# A nanobody against ribonuclease VapC

The target is ribonuclease VapC: MVKALFDTNILIDYLGGVESARTELGRYDYRAISTISWMEVLVGTSSHDEAAMRAWLSSFDVIALDEAVANRAVTIRQERRIRLPDAIVWASAQVNGLLLVSRNTKDFPATEPGVRVPYQI

The starting nanobody, numbered sequentially along its chain, is: QVQLQESGGGSVQAGGSLRLSCVASGSSTLFARTDWYRQAPGKQRELVAGISFLGRTRYGDFVKGRFTISRDNAKNTVYLQMDSLKPEDTAVYYCAAEDIANFPDDEKYWGHGTQVTVSS

The predicted pose of the binder on its target:
Amino acid sequence: MVKALFDTNILIDYLGGVESARTELGRYDYRAISTISWMEVLVGTSSHDEAAMRAWLSSFDVIALDEAVANRAVTIRQERRIRLPDAIVWASAQVNGLLLVSRNTKDFPATEPGVRVPYQI
Amino acid sequence: QVQLQESGGGSVQAGGSLRLSCVASGSSTLFARTDWYRQAPGKQRELVAGISFLGRTRYGDFVKGRFTISRDNAKNTVYLQMDSLKPEDTAVYYCAAEDIANFPDDEKYWGHGTQVTVSS
């Protein structure tokens, strides 16, 4: 059973009504997000919607930015021209053996092991 | 349990306007999408307009700028403003909503519908 970690852009697509994002999220029984994605969604959420959004985000396993993830993110940042937030997203997937699902092909090329680019919009 | 209640339907002459309301109530009012559909006798149900959680809108091709979907989050209400109405807009209009956490089920909540009749 494939376990997935979703980059922020997939979550935003879903909240924006993109059917391909809804379909992609539904492919997996186990769904995770990084602390970065959790923060990025909440920063863009109105106070009216905050409680409901937190409840929805809690349906994902939110991967903590712990020492293991942080150390891996540092290495990714040192080896590549990837901004630190994206390096943390990738590290969160790698440390936990999760498939990284993202539309960000610039930072996460589809040719990399453990990266899935599910659709284009 | 979520309930959707439509209102604002009625009879109007061609060229007139109506505003439909869809009020959501119950245990959850968090929807990934809220849509208006319509169904005329003998025809299939068709999408009129939709609004996503983030506020992106979509419209059926037949709308051609005549209808506008909007939302008032404070009232848990989605509106359909219908202008320049034509007799072919005559139908029962249904509000439908899809829970934000609806995986993998595609179940929608449906209202009971409100009749719109446009006379020549």
């Amino acid at each position: 059973m494939v376990k997935a970690l979703f980059d922020t852009n997939i979550l935003i697509d879903y909240l924006g009504g993109v059917e391909s994002a809804r379909t992609e999220l539904g492919r997996y029984d186990y769904r995770a997000i990084s602390t970065i994605s959790w923060m990025e969604v909440l920063v863009g959420t109105s106070s009216h919607d905050e409680a409901a959004m937190r409840a929805w985000l809690s349906s994902f396993d939110v991967i903590a930015l712990d020492e293991a993830v942080a150390n891996r993110a540092v290495t990714i940042r040192q080896e590549r021209r990837i901004r630190l937030p994206d390096a943390i997203v990738w590290a969160s997937a790698q440390v936990n053996g999760l498939l990284l699902v993202s539309r960000n092909t610039k930072d996460f090329p589809a040719t990399e092991p453990g990266v899935r680019v599910p659709y284009q919009i | 349990q979520v309930q959707l209640q439509e209102s604002g339907g009625g009879s109007v002459q061609a060229g007139g306007s109506l505003r439909l309301s869809c009020v959501a109530s119950g245990s959850s009012t968090l929807f990934a999408r809220t849509d208006w559909y319509r169904q005329a006798p003998g025809k299939q149900r068709e999408l009129v307009a939709g609004i996503s959680f983030l506020g992106r809108t979509r419209y059926g091709d037949f709308v051609k700028g005549r209808f506008t979907i909007s939302r008032d989050n404070a009232k848990n209400t989605v509106y359909l403003q219908m202008d320049s109405l034509k007799p072919e807009d005559t139908a029962v209009y249904y509000c439908a909503a899809e829970d934000i956490a609806n995986f993998p089920d595609d179940e929608k909540y449906w209202g009971h519908g409100t009749q719109v009749t446009v006379s020549s």

All structures and outcomes here are computed predictions, and real binding may differ.

## Trial 1: F53H

F53H alters CDR2, where Phe53 rests against the target's Leu15, Asp49 and Met53 and shares a backbone hydrogen bond with Leu15. The variant is predicted to bind worse than the starting design. Histidine keeps the same partners, so its smaller, more polar ring probably covers the leucine and methionine less effectively.

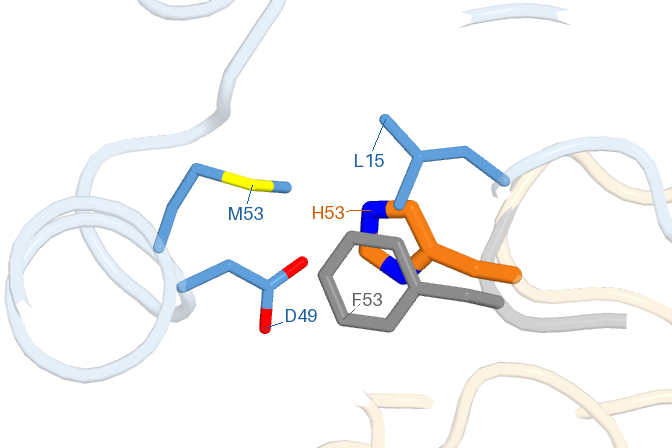
F53H is shown with the old side chain in gray, the new one in orange, and target Leu15, Asp49 and Met53 in blue. Only one of the repeated predictions is pictured each time, with dashes for its possible hydrogen bonds; the text goes by what most predictions agree on, which may be fewer bonds.

## Trial 2: L54P

The nanobody's Leu54 touches target Ile12, Leu15 and Gly16, and its backbone hydrogen-bonds to that of Leu15. L54P is predicted to destabilize the complex severely, and no reliable binding arrangement emerges. Proline restricts the backbone, lacks an amide hydrogen and has less reach than leucine, any of which could disrupt this contact.

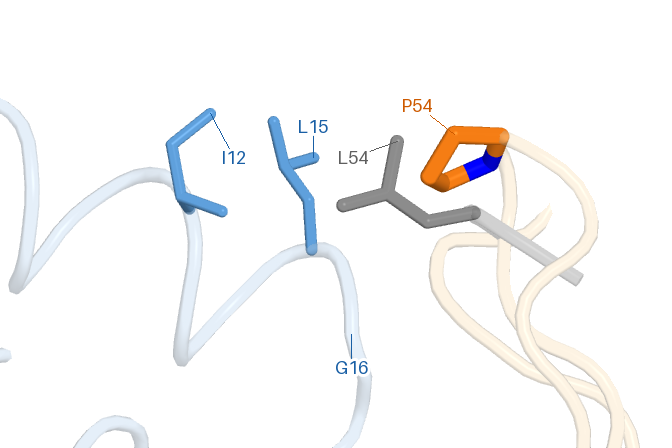
L54P is shown beside target Ile12, Leu15 and Gly16.

## Trial 3: R33L

In CDR1, R33L replaces an arginine that forms a salt bridge with target Glu19. Predicted binding worsens. Leucine finds no consistent partner on the target, presumably because it is too short and cannot offer a charge or a side-chain hydrogen bond.

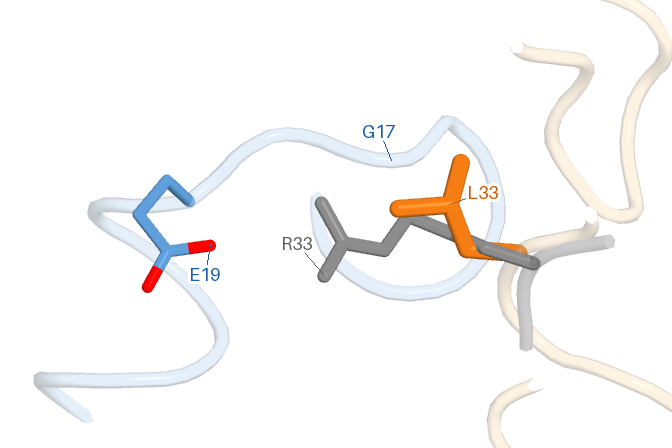
R33L appears with target Gly17 and Glu19.

## Trial 4: L54M

L54M puts a flexible, unbranched side chain where the nanobody's leucine meets target Ile12, Leu15 and Gly16. The variant is predicted to bind far worse, and its placement on the target becomes uncertain. Since methionine is also nonpolar, hydrophobicity alone seems insufficient here.

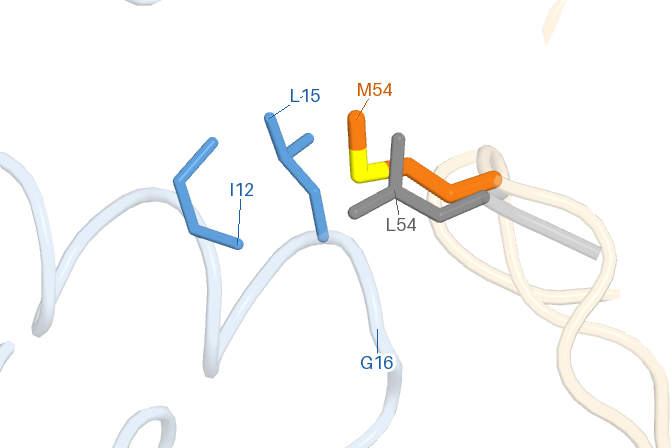
Target Ile12, Leu15 and Gly16 are drawn around L54M.

## Trial 5: L54V

L54V shortens the same leucine, which lies against target Ile12, Leu15 and Gly16, and moves its branch point toward the backbone. The change is predicted to destabilize the complex greatly, leaving no dependable structure to inspect. Together with proline and methionine, valine suggests that the site depends on leucine's particular length and shape. The starting sequence remains the working design.

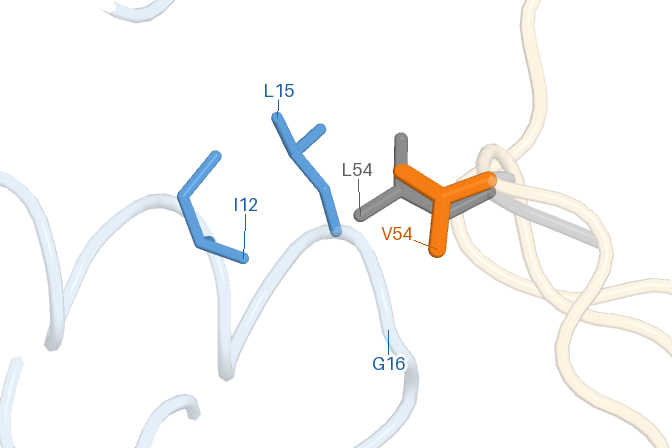
L54V is seen next to target Ile12, Leu15 and Gly16.

## Trial 6: F103Y

F103Y adds a hydroxyl to a CDR3 ring that sits against target Tyr14, Leu25 and Arg31. This variant is predicted to bind far better and becomes the working design.

Tyr103 retains those neighbors, also touches target Arg22, and forms a hydrogen bond with target Trp56. The nanobody's Glu98 loses its salt bridge to Arg22. The likely benefit is that the hydroxyl finds a polar partner while the ring keeps its nonpolar fit.

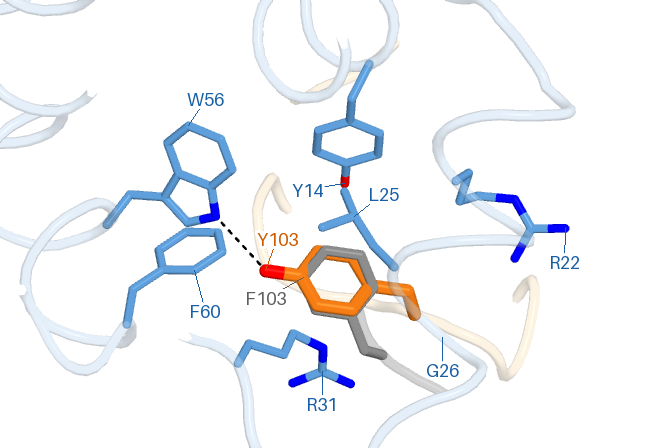
F103Y is shown among target residues including Tyr14, Arg22, Leu25, Arg31 and Trp56.

## Trial 7: Y103W

Y103W enlarges the nanobody ring that contacts target Tyr14, Arg22, Leu25 and Arg31 and hydrogen-bonds to Trp56. The result is predicted to bind much worse, so tyrosine stays.

Tryptophan lies against target Tyr14, Leu25, Arg31, Trp56 and Phe60, but the hydrogen bond is gone. The nanobody's Glu98 regains its salt bridge, while its Asn73 loses a backbone hydrogen bond to target His48. Extra aromatic surface apparently cannot replace a well-placed hydroxyl, and the bulk may shift the binder.

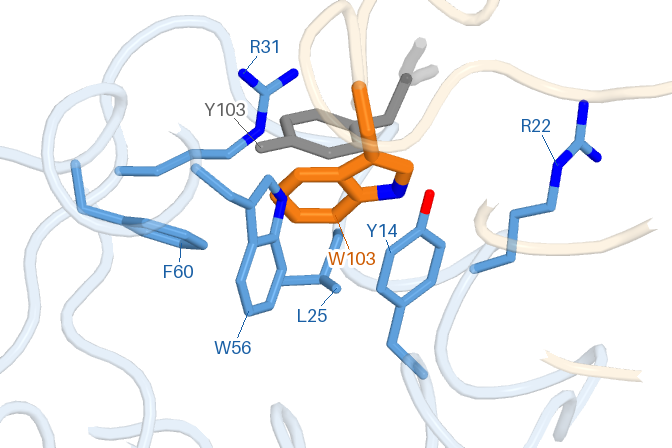
Y103W is shown with the old binder laid onto the new pose, near target Tyr14, Arg22, Leu25, Arg31, Trp56 and Phe60.

## Trial 8: I100V

Ile100 in CDR3 touches target Leu15 and Trp56 and makes a backbone hydrogen bond to Tyr14. Trimming it by one carbon with I100V leaves predicted binding about the same. Valine gives up Leu15 but keeps the other interactions, which suggests that the lost contact contributes little. The working design retains isoleucine.

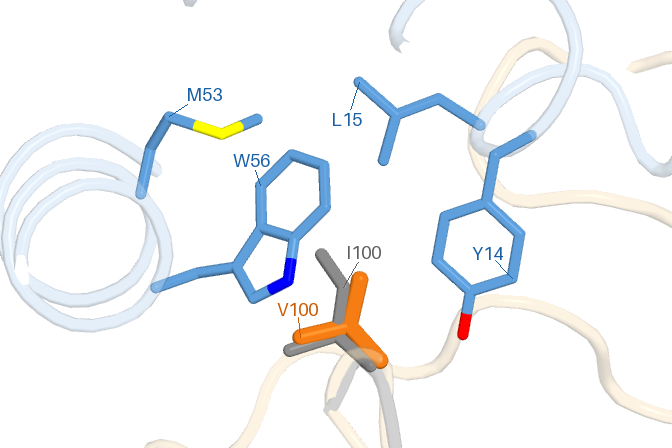
I100V appears alongside target Tyr14, Leu15, Met53 and Trp56.

## Trial 9: R33Y

R33Y places an aromatic ring at the nanobody's Arg33, the partner of target Glu19 in the starting complex. It is predicted to destabilize the complex strongly and is set aside. The binder cannot be positioned with confidence, so contacts offer no explanation. A rigid ring may both forfeit arginine's polar interactions and crowd the site.

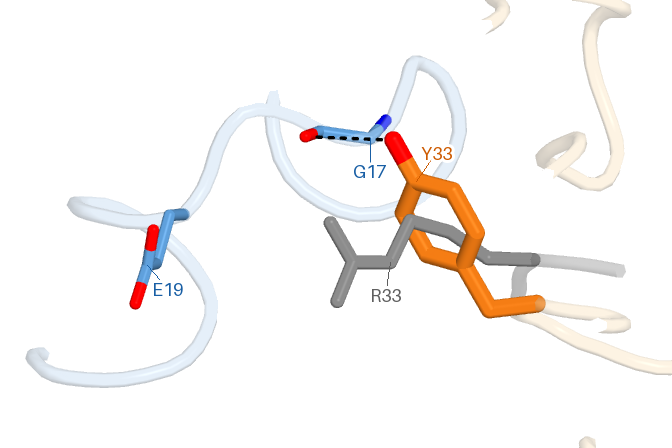
Target Gly17 and Glu19 are drawn beside R33Y.

## Trial 10: A32V

Ala32 in CDR1 touches target Tyr14, and A32V gives it a larger, branched side chain. The change is predicted to stabilize the complex and is carried forward. Valine reaches target Leu15 as well as Tyr14, probably filling a small nonpolar space that alanine leaves open.

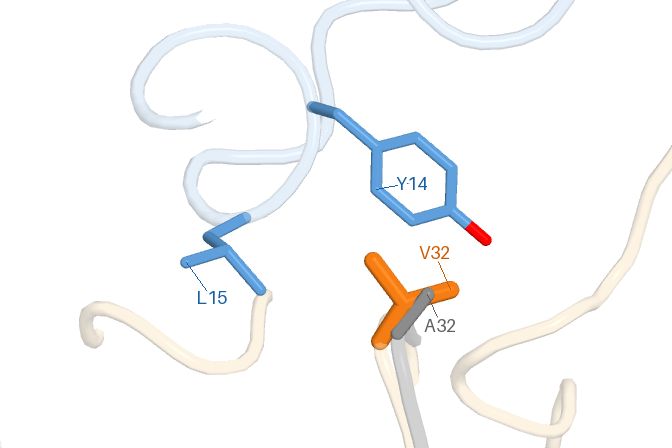
A32V is shown with target Tyr14 and Leu15.

## Trial 11: L30F

In the working design, Leu30 of CDR1 leans on Asp49, Ala52 and Met53 of a target helix. With L30F, the nanobody is predicted to bind about as well as before, and leucine is kept. Phenylalanine contacts Ala52 and Met53 but no longer Asp49. The site seems to accept a larger nonpolar group without gaining from it.

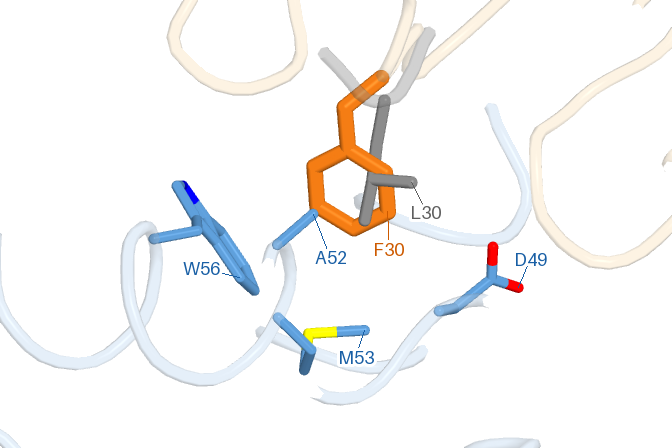
L30F is seen beside target Asp49, Ala52, Met53 and Trp56.

## Trial 12: F53Y

F53Y adds a hydroxyl to the CDR2 ring that covers target Leu15, Asp49 and Met53. The variant is predicted to bind better and takes over as the working design.

Tyrosine preserves the packing and the backbone bond to Leu15 while adding a hydrogen bond to Asp49. Elsewhere, the nanobody's Ile100 now meets target Met53, and its Asn102 gains a backbone hydrogen bond to target Arg22. The improvement plausibly comes from giving the carboxylate a donor without sacrificing the ring, though the CDR3 contacts may help.

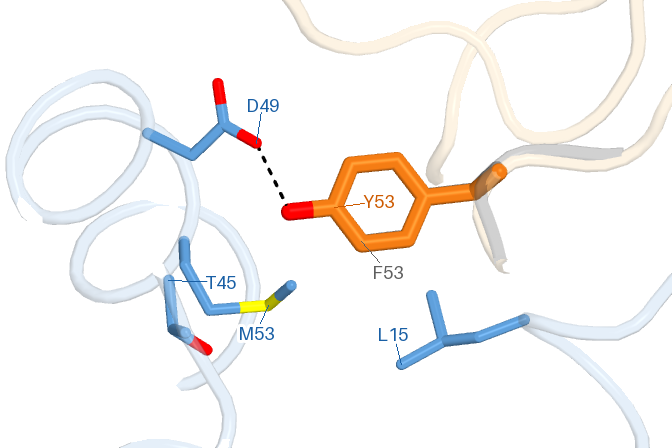
F53Y appears with target Leu15, Thr45, Asp49 and Met53.

## Trial 13: S52L

S52L replaces a small CDR2 serine that nestles against target Gly16 and hydrogen-bonds to its backbone. The variant is predicted to bind far worse and is dropped.

Leucine touches target Gly17 instead. The nanobody's Arg33, which in the working design contacts Gly17 and bonds to its backbone, loses that hold, and its Tyr53 loses the backbone bond to target Leu15. Nanobody Asn73 does gain a backbone bond to target His48. A bulky group at such close quarters probably pushes its neighbors off the target.

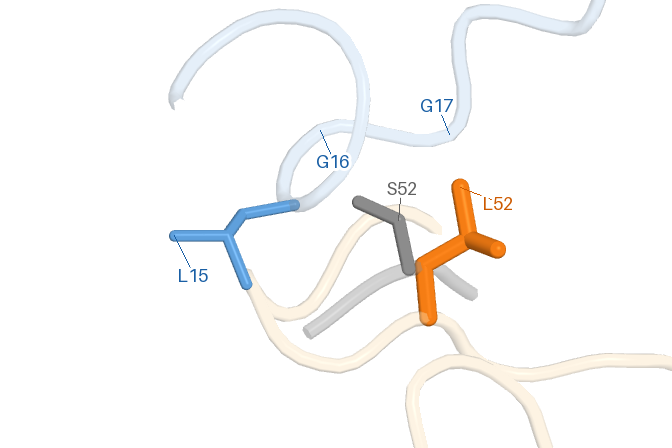
S52L is shown next to target Leu15, Gly16 and Gly17.

## Trial 14: L30Y

L30Y brings a phenol ring to the spot where the nanobody's leucine meets target Asp49, Ala52 and Met53. It is predicted to destabilize the complex markedly, and leucine remains.

Tyrosine keeps Asp49 and Ala52 but loses Met53. The nanobody's Leu54, Ile100 and Asp106 also lose their packing against target Ile12, Met53 and Arg22, respectively, although its Glu98 salt bridge returns. Because phenylalanine was tolerated, albeit before F53Y, the hydroxyl is the likely cause, perhaps by displacing the ring and shifting the interface.

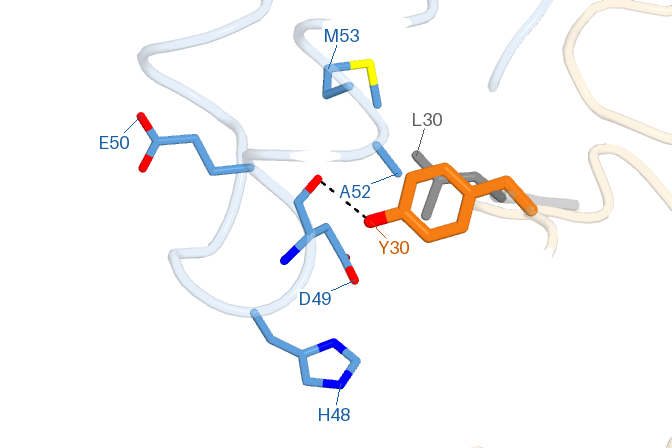
Target His48, Asp49, Glu50, Ala52 and Met53 are drawn around L30Y.

## Trial 15: Y53K

The nanobody's Tyr53 covers target Leu15, Asp49 and Met53 and hydrogen-bonds to Asp49. Y53K, which substitutes a flexible, positively charged chain, is predicted to bind worse and is not adopted.

Lysine forms a salt bridge with Asp49 and keeps the Leu15 interactions, but leaves Met53. Nanobody Arg33 stops packing against target Gly17 and nanobody Asn102 loses its bond to target Arg22, while the bond from nanobody Asn73 to target His48 appears. As with histidine, reduced nonpolar coverage seems costly, even when a charge pair is gained.

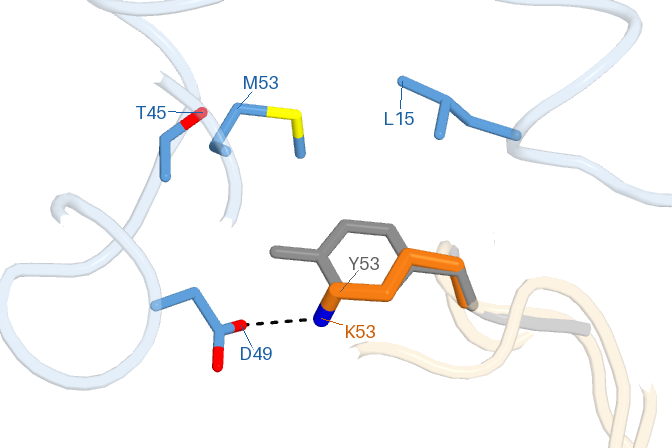
Y53K is seen with target Leu15, Thr45, Asp49 and Met53.

## Trial 16: Y103H

Y103H shrinks the CDR3 ring that lies against target Tyr14, Leu25 and Arg31 and bonds to Trp56. The change is predicted to destabilize the complex, so tyrosine is retained.

Histidine only grazes target Arg22. The nanobody's Asn102 loses its backbone bonds to target Tyr14 and Arg22, and its Asp106 no longer rests against Arg22. A restored Glu98 salt bridge and a backbone bond from nanobody Ile100 to target Trp56 apparently do not compensate. Histidine is probably too short and polar to fill this site.

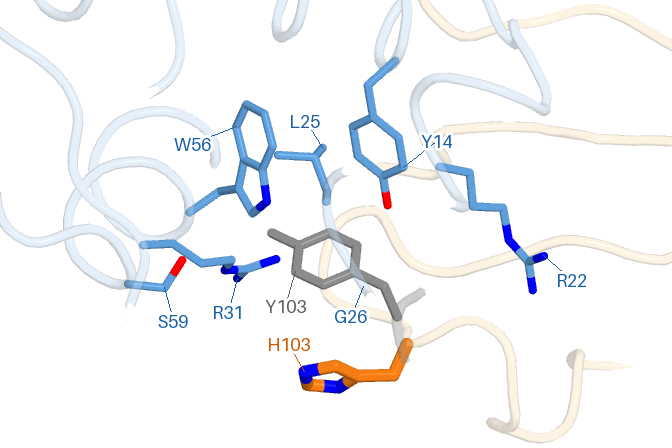
Y103H appears among target residues including Tyr14, Arg22, Leu25, Arg31 and Trp56.

## The design with A32V, F53Y and F103Y

The best design overall carries A32V, F53Y and F103Y. It is predicted to bind far better than the starting nanobody, and its interface is modelled with confidence.

Its sequence is: QVQLQESGGGSVQAGGSLRLSCVASGSSTLFVRTDWYRQAPGKQRELVAGISYLGRTRYGDFVKGRFTISRDNAKNTVYLQMDSLKPEDTAVYYCAAEDIANYPDDEKYWGHGTQVTVSS

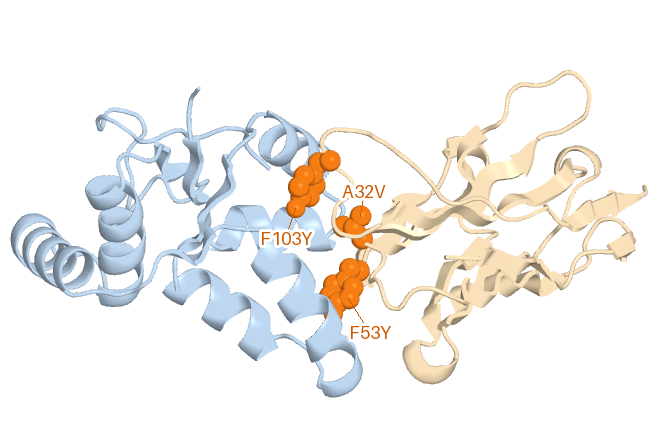
The whole final complex is shown with the target in pale blue, the binder in pale orange, and the side chains of A32V, F53Y and F103Y as orange spheres.

## What VapC wants from a binder

The predictions favor a close fit around target Tyr14 through Gly17. On the nanobody, this calls for a small hydrogen-bonding serine at 52, leucine at 54, and the modest nonpolar bulk of valine at 32. Position 33 favors the long, polar arginine, which pairs with target Glu19 in the starting complex and with the Gly17 backbone in the final one.

Tyrosine is preferred at nanobody positions 53 and 103, where the ring covers nonpolar surface and hydrogen bonds reach target Asp49 and Trp56, respectively. Other nanobody positions allow some latitude, with isoleucine or valine at 100 and leucine or phenylalanine at 30.

The predictions argue against bulk at 52, a reshaped side chain at 54, leucine or tyrosine at 33, histidine or lysine at 53, and histidine or tryptophan at 103. An added salt bridge does not appear to make up for lost packing. An added hydroxyl is favored where it finds a partner and preserves the fit, and is best avoided at position 30, where it does neither.